Student: A histidine sits in a loop between a helix and a strand at this site on 4a-hydroxytetrahydrobiopterin dehydratase, from a Nitrospirota bacterium.

The target is: METAMDSGWIESGSAIEREFTFSSYLDGAKFAATVAEKAEEVAHHPDIVIGYKKVKIITTTHDRGDTVTQKDINLANEIDTLYQAG

The starting minibinder is: RDNYSPDEQPLFLFIDKRRGRLVSELRTADGRLLKRGVARYSRRNIRRAVLEMILAAAAVDPSKPLYVVFNPLN

Folding the sequences together gives this model.
């Protein structure tokens, strides 16, 4: 049985992921860059997929055999805050 | 034109840190290299540097989605 976080993040294999929506490609690109900045600050980097008016963030801990750890959960919470702040 | 087709294959933008620089490779889904990029890296400019790399990559083919991968898979 798949377990999902209440914040809109879902388990996908050995990672968690969430898709965010935007009013333009540029806004999505700006969000992706802001996420990359946060990832650098916390030294934990996700994969970022930029599509038309949407951005999907995928995070896992590679040095633990590709498994979801507290680092991924903390990053997911930070990313949610960045999205809500606009 | 800024139109996108949701059915078109994405381009992949691989970004890696090397010796205080961001290095990027833009590739097709079948692995063909389209473009390389290099930008200076610092904590104060990382967001701008990444944004510029994303926008430069998107400009190569604006009709395709862009998959940004940090720490390239090879």
């Amino acid at each position: 049985m798949e377990t999902a976080m209440d914040s809109g993040w879902i388990e996908s294999g050995s990672a968690i992921e969430r898709e965010f929506t935007f009013s333009s490609y540029l806004d999505g690109a700006k969000f992706a860059a802001t996420v990359a900045e946060k990832a650098e600050e916390v030294a934990h980097h996700p994969d970022i997929v930029i599509g038309y008016k949407k951005v999907k963030i995928i995070t896992t801990t590679h040095d633990r055999g590709d498994t979801v750890t507290q680092k991924d959960i903390n990053l997911a919470n930070e990313i949610d805050t960045l999205y809500q702040a606009g | 034109r800024d139109n996108y087709s949701p059915d078109e294959q994405p381009l992949f933008l691989f970004i890696d840190k090397r010796r205080g620089r961001l290095v990027s490779e833009l590739r097709t889904a079948d692995g063909r290299l389209l473009k390389r990029g290099v930008a200076r890296y610092s904590r104060r400019n990382i967001r701008r540097a990444v944004l510029e790399m994303i926008l430069a990559a998107a400009a190569v083919d604006p009709s395709k989605p862009l998959y940004v991968v940090f720490n390239p898979l090879n």

How are substitutions judged?

Tutor: Each design is compared with the template, the best design so far. All structures and binding outcomes are computed predictions, not measurements.

Student: What do R47Q and F70Y do together?

Tutor: The binder's helical R47 lies against target A33, T34 and E37, forming a salt bridge with E37. Its strand residue F70 touches target A36 and that histidine, H45. The pair is predicted to weaken binding greatly. No reliable pose emerges, and neither substitution can be singled out.

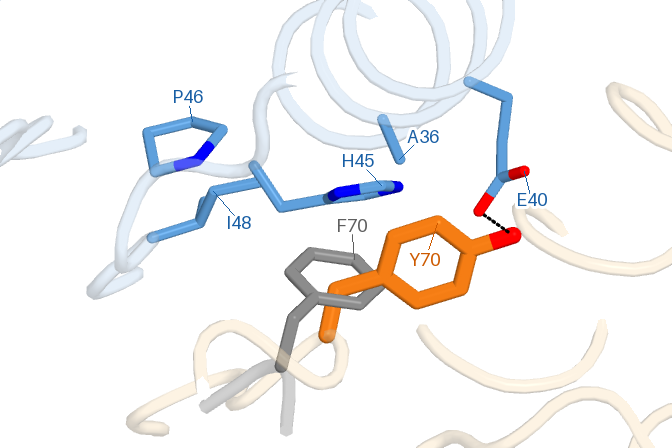
F70Y near target A36, E40 and H45, with the old side chain gray, the new one orange and target residues blue. The close-ups each come from a single predicted structure, whose polar contacts are dashed; some don't hold up in repeat predictions, and the text doesn't count them.

Student: What about Y4L?

Tutor: Binder Y4, in a loop, has no lasting target contact. This design is less likely to bind, by the model. Leucine makes none either, so contacts don't explain the result.

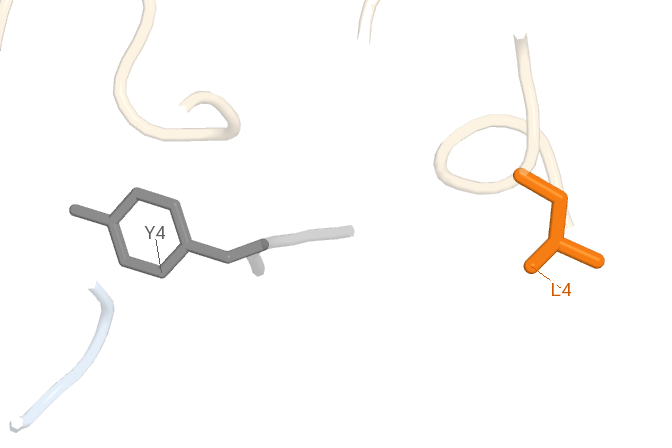
Y4L, with the old binder overlaid on the new pose and no target residue nearby.

Student: And R47Y, replacing the arginine that pairs with target E37?

Tutor: It is predicted to weaken binding. Tyrosine keeps the same neighbors, and binder I54 gains target A29, but the salt bridge disappears. A rigid, neutral ring probably suits this acidic spot less than a flexible, positive chain.

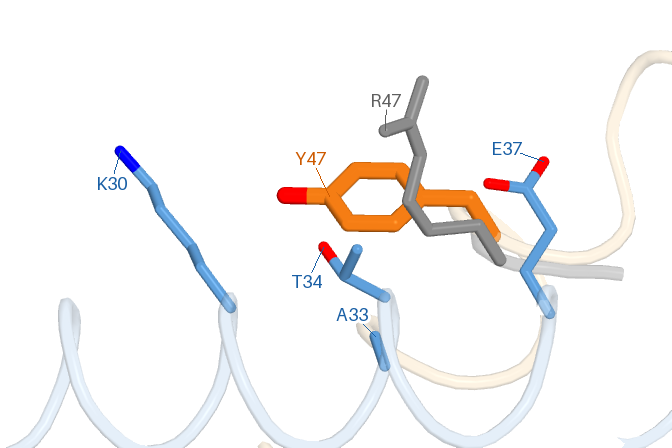
R47Y beside target A33, T34 and E37.

Student: How does F70Y fare alone, where phenylalanine meets target A36 and H45?

Tutor: By the model, it is far less likely to bind. Tyrosine retains both contacts and adds a hydrogen bond to target E40. Partly burying the hydroxyl may cost more than that bond returns. This substitution could by itself account for the first design's predicted loss.

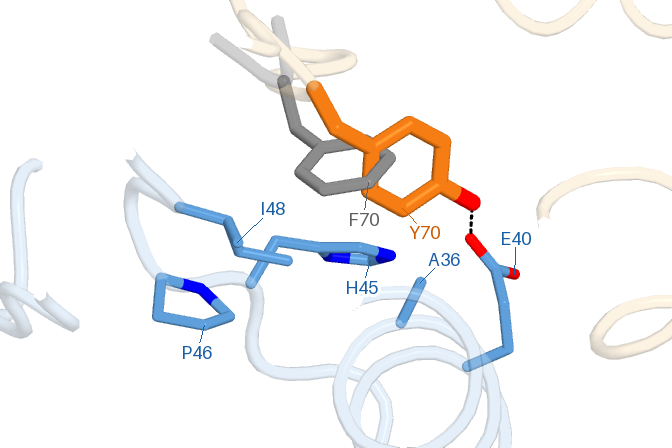
F70Y beside target A36, E40 and H45.

Student: What happens with I46L?

Tutor: I46, in the binder's helix, rests against target E37. The substitution is predicted to strengthen binding, and this design becomes the template. Leucine meets target E40 instead, while binder N74 now touches target H45 and hydrogen-bonds to its backbone. Branching farther from the backbone, leucine suits helices and may seat this one better.

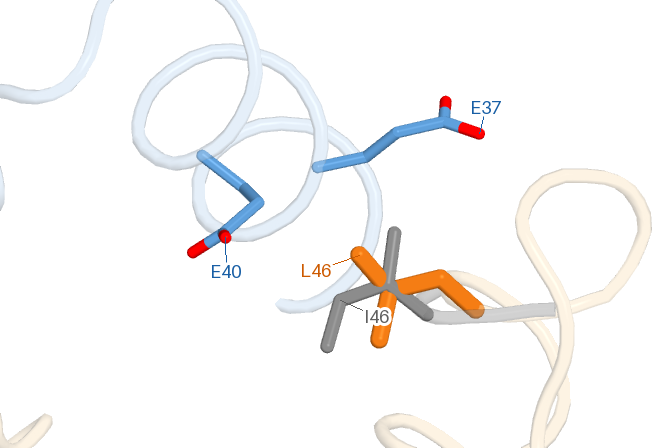
I46L near target E37 and E40.

Student: What of D30R with V60R?

Tutor: Neither binder residue, D30 in a loop or V60 in the helix, holds the target steadily. A large weakening of binding is predicted. Neither do the arginines, but binder R47 loses its salt bridge to target E37. The added positive charge may disturb the binder indirectly.

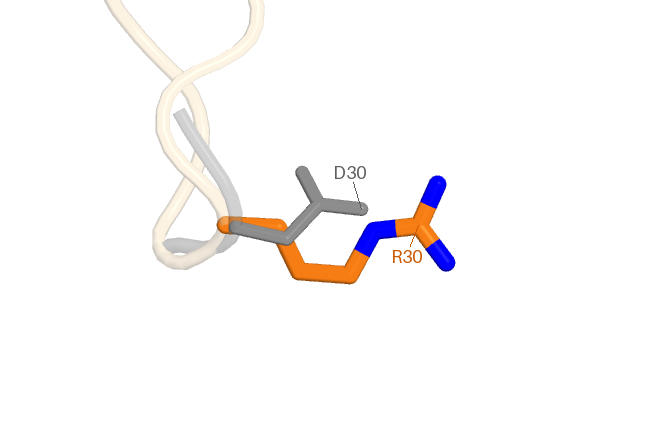
D30R, with no target residue close enough to draw.

Student: And A29G with V68I?

Tutor: The binder's loop residue A29 has no stable contact. Its strand residue V68 touches target I48 and shares a backbone hydrogen bond with it. Predicted binding is essentially unchanged, so the template stays. Isoleucine keeps the strand pairing and also reaches target I50, while binder N74 releases target H45, perhaps offsetting that gain.

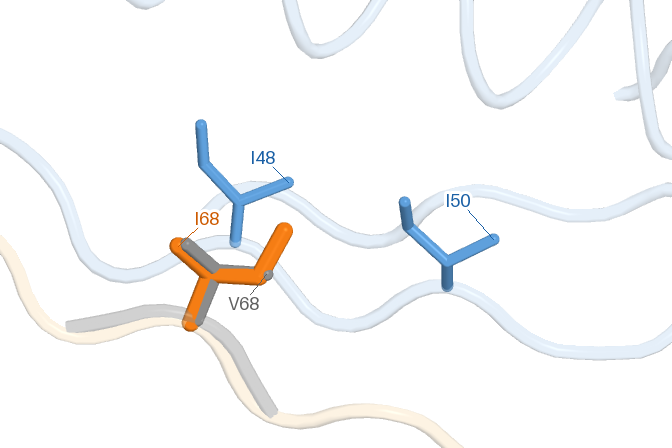
V68I beside target I48 and I50.

Student: What does L51M do?

Tutor: L51, on the binder's helix, sits against target A29 and K30. The substitution is predicted to weaken binding sharply. Methionine touches the same residues, though binder N74 loses its hydrogen bond to target H45. Leucine's compact, branched shape may fit better, but the contacts hardly explain so large a drop.

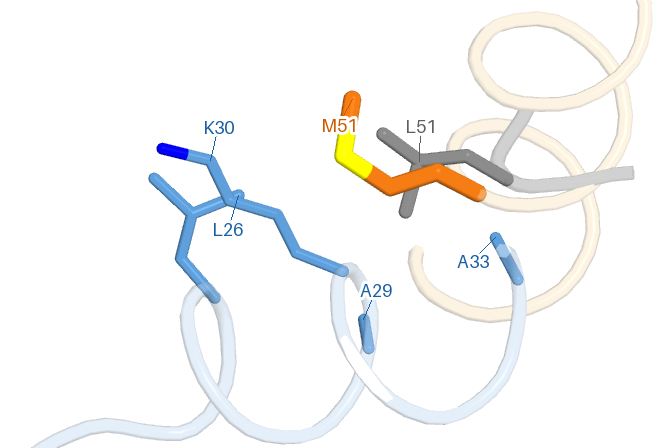
L51M near target L26, A29, K30 and A33.

Student: How about R1H with R47W?

Tutor: Binder R1 has no steady partner, while R47 spans target A33, T34 and E37. This design is much less likely to bind, by the model. Tryptophan adds target A36 and trades the salt bridge for a hydrogen bond to E37. Binder F70 loses target A36, and N74 loses target H45. The bulky ring may displace its neighbors, though R1H could contribute.

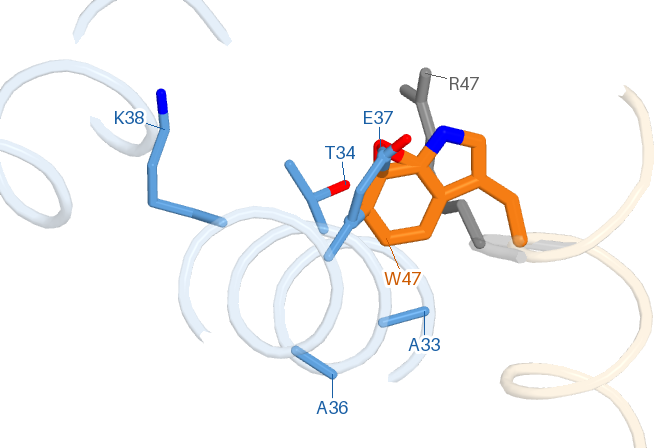
R47W beside target A33, T34, A36 and E37.

Student: What follows from P65E and N71I?

Tutor: The binder's loop residue P65 only grazes target V49 and I50, and its strand residue N71 has no regular contact. Together they are predicted to strengthen binding, so both enter the template. E65 lies against target V49 and G51 and forms a salt bridge with target K54. I71 has no steady partner, but binder L73 now meets target H62, and N74 hydrogen-bonds to the backbones of target T60 and H62. The strand and tail may settle better, though neither substitution can take the credit alone.

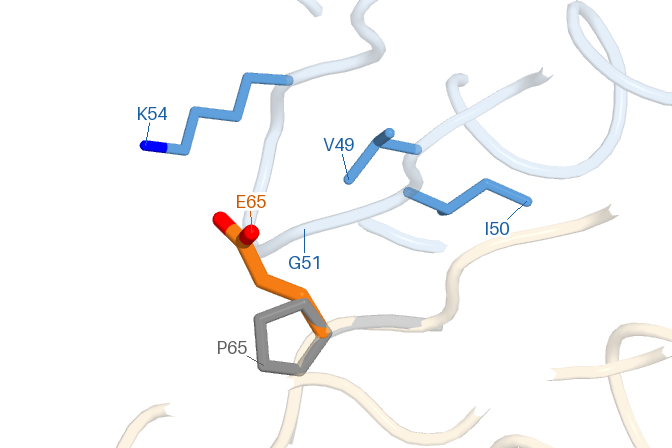
P65E near target V49, G51 and K54.

Student: What about L55A with N74Q?

Tutor: The binder's helical L55 touches target L26. Its terminal N74 nestles against target H44 and H45, hydrogen-bonding to the backbones of H45, T60, H62 and D63. By the model, binding becomes far less likely. Neither replacement keeps a steady contact, and binder Y67 loses target D47 and I58. Alanine is probably too short and glutamine may be too long, but their effects can't be separated.

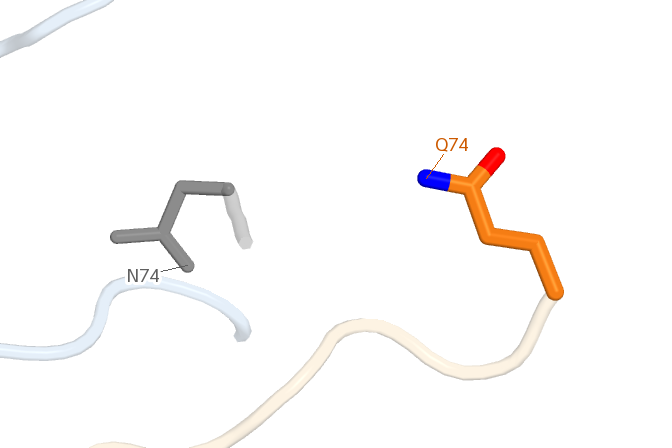
N74Q, with the old binder overlaid on the new pose and no target residue nearby.

Student: And E65N, replacing the glutamate paired with target K54?

Tutor: Predicted binding stays about level, and the template keeps E65. Asparagine merely brushes target V49 through Y52, so the salt bridge looks dispensable. The earlier predicted gain may owe more to removing proline, or to N71I.

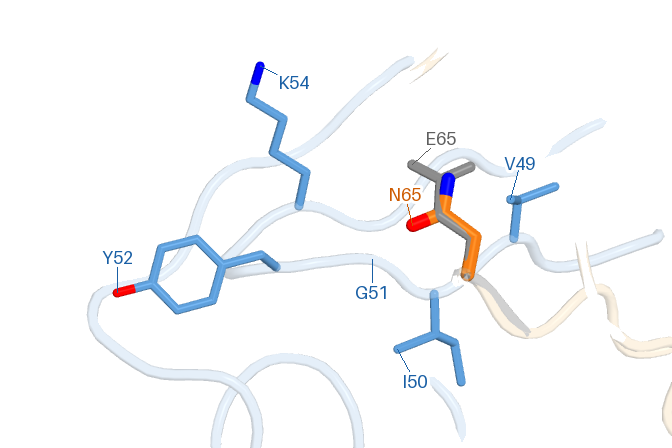
E65N near target V49, I50, G51, Y52 and K54.

Student: What does R47K do?

Tutor: In this template, binder R47 touches target A33, T34 and E37 without a steady salt bridge. The design is about as likely to bind, by the model. Lysine keeps those neighbors and hydrogen-bonds to target T34. Another long, positive chain apparently serves equally well.

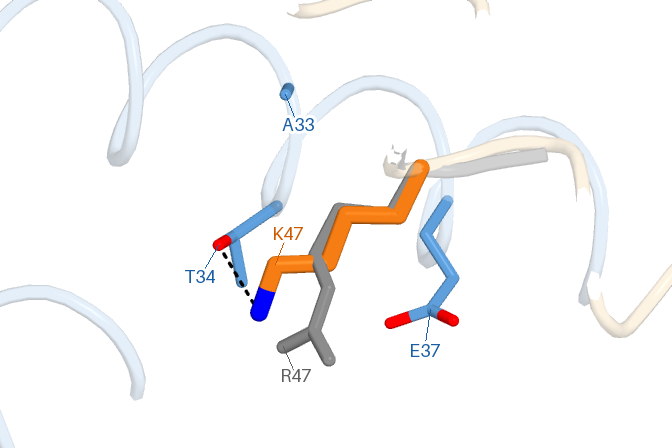
R47K beside target A33, T34 and E37.

Student: And R47K combined with N3H?

Tutor: The binder's loop residue N3 has no lasting contact, and R47 sits as before. Little change in binding is predicted, so the template stands. Histidine finds no steady partner, and lysine keeps its neighbors without the bond to target T34, suggesting that bond matters little.

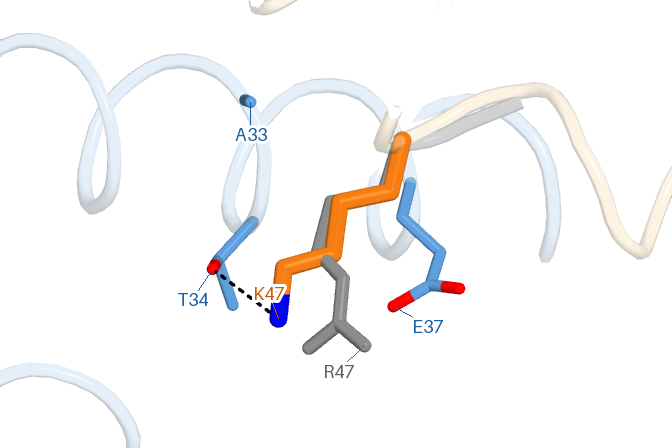
R47K, in the design with N3H, beside target A33, T34 and E37.

Student: What about R43M with V50A?

Tutor: On the binder's helix, R43 skims target E37, and V50 covers target A33 and A36. The pair is predicted to weaken binding. Methionine reaches target E40 and E41, while alanine keeps only A33. Either lost nonpolar bulk or lost positive charge near the glutamates could be responsible.

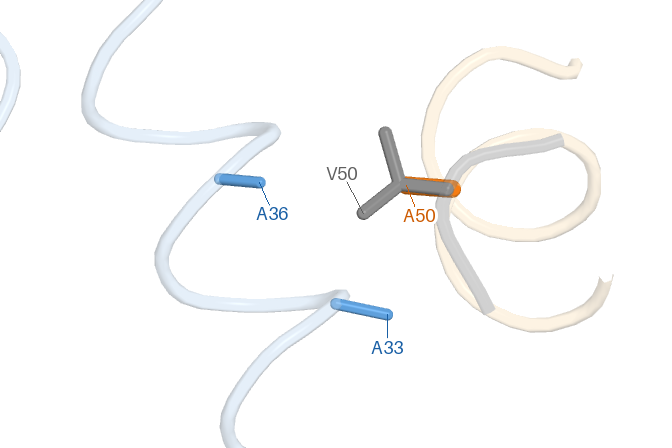
V50A near target A33 and A36.

Student: And L46F with L51H?

Tutor: Binder L46 touches target E40, and L51 touches target A29 and K30. The model makes this design less likely to bind. Phenylalanine adds target A36, histidine shifts to target A33, and binder L55 loses target L26. The rings may nudge the helix out of place, though either could be the cause.

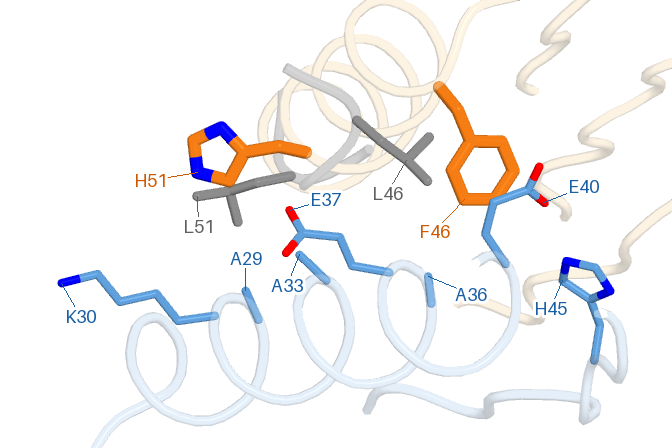
L46F and L51H near target A29, K30, A33, A36 and E40.

Student: Which design is best overall?

Tutor: The template carrying I46L, P65E and N71I, which is far more likely to bind than the start, by the model.

Its sequence is: RDNYSPDEQPLFLFIDKRRGRLVSELRTADGRLLKRGVARYSRRNLRRAVLEMILAAAAVDPSKELYVVFIPLN

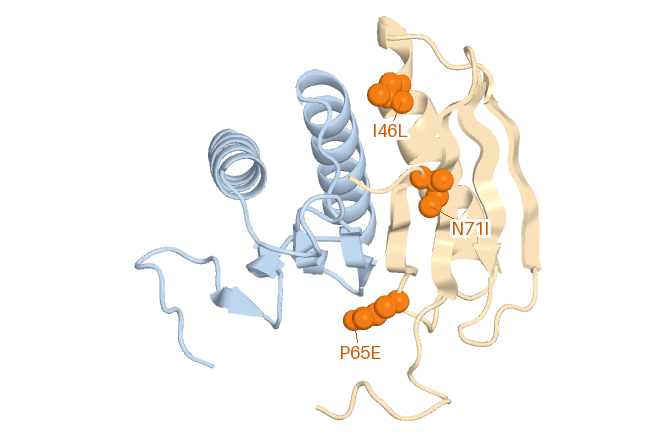
The final complex, with the target pale blue, the binder pale orange and side chains differing from the start as orange spheres.

Student: So what does this target want from a binder?

Tutor: The predictions favor a largely nonpolar helix face spanning target Y25 to E40, with binder L46, V50, L51 and L55. Binder position 47 suits arginine or lysine beside target E37, while K17 pairs with target E40.

They also favor a strand whose L66 and V68 bond to the backbone of target I50 and I48, with phenylalanine at binder position 70 against target A36 and H45. Binder position 65 accepts glutamate or asparagine, and in the best design N74 grips the target's histidine-bearing loops.

The predictions argue against aromatic rings at binder position 47, a hydroxyl at 70, methionine at 51, and paired substitutions that trim the helix's nonpolar side chains. Extra contacts or hydrogen bonds do not reliably improve predicted binding.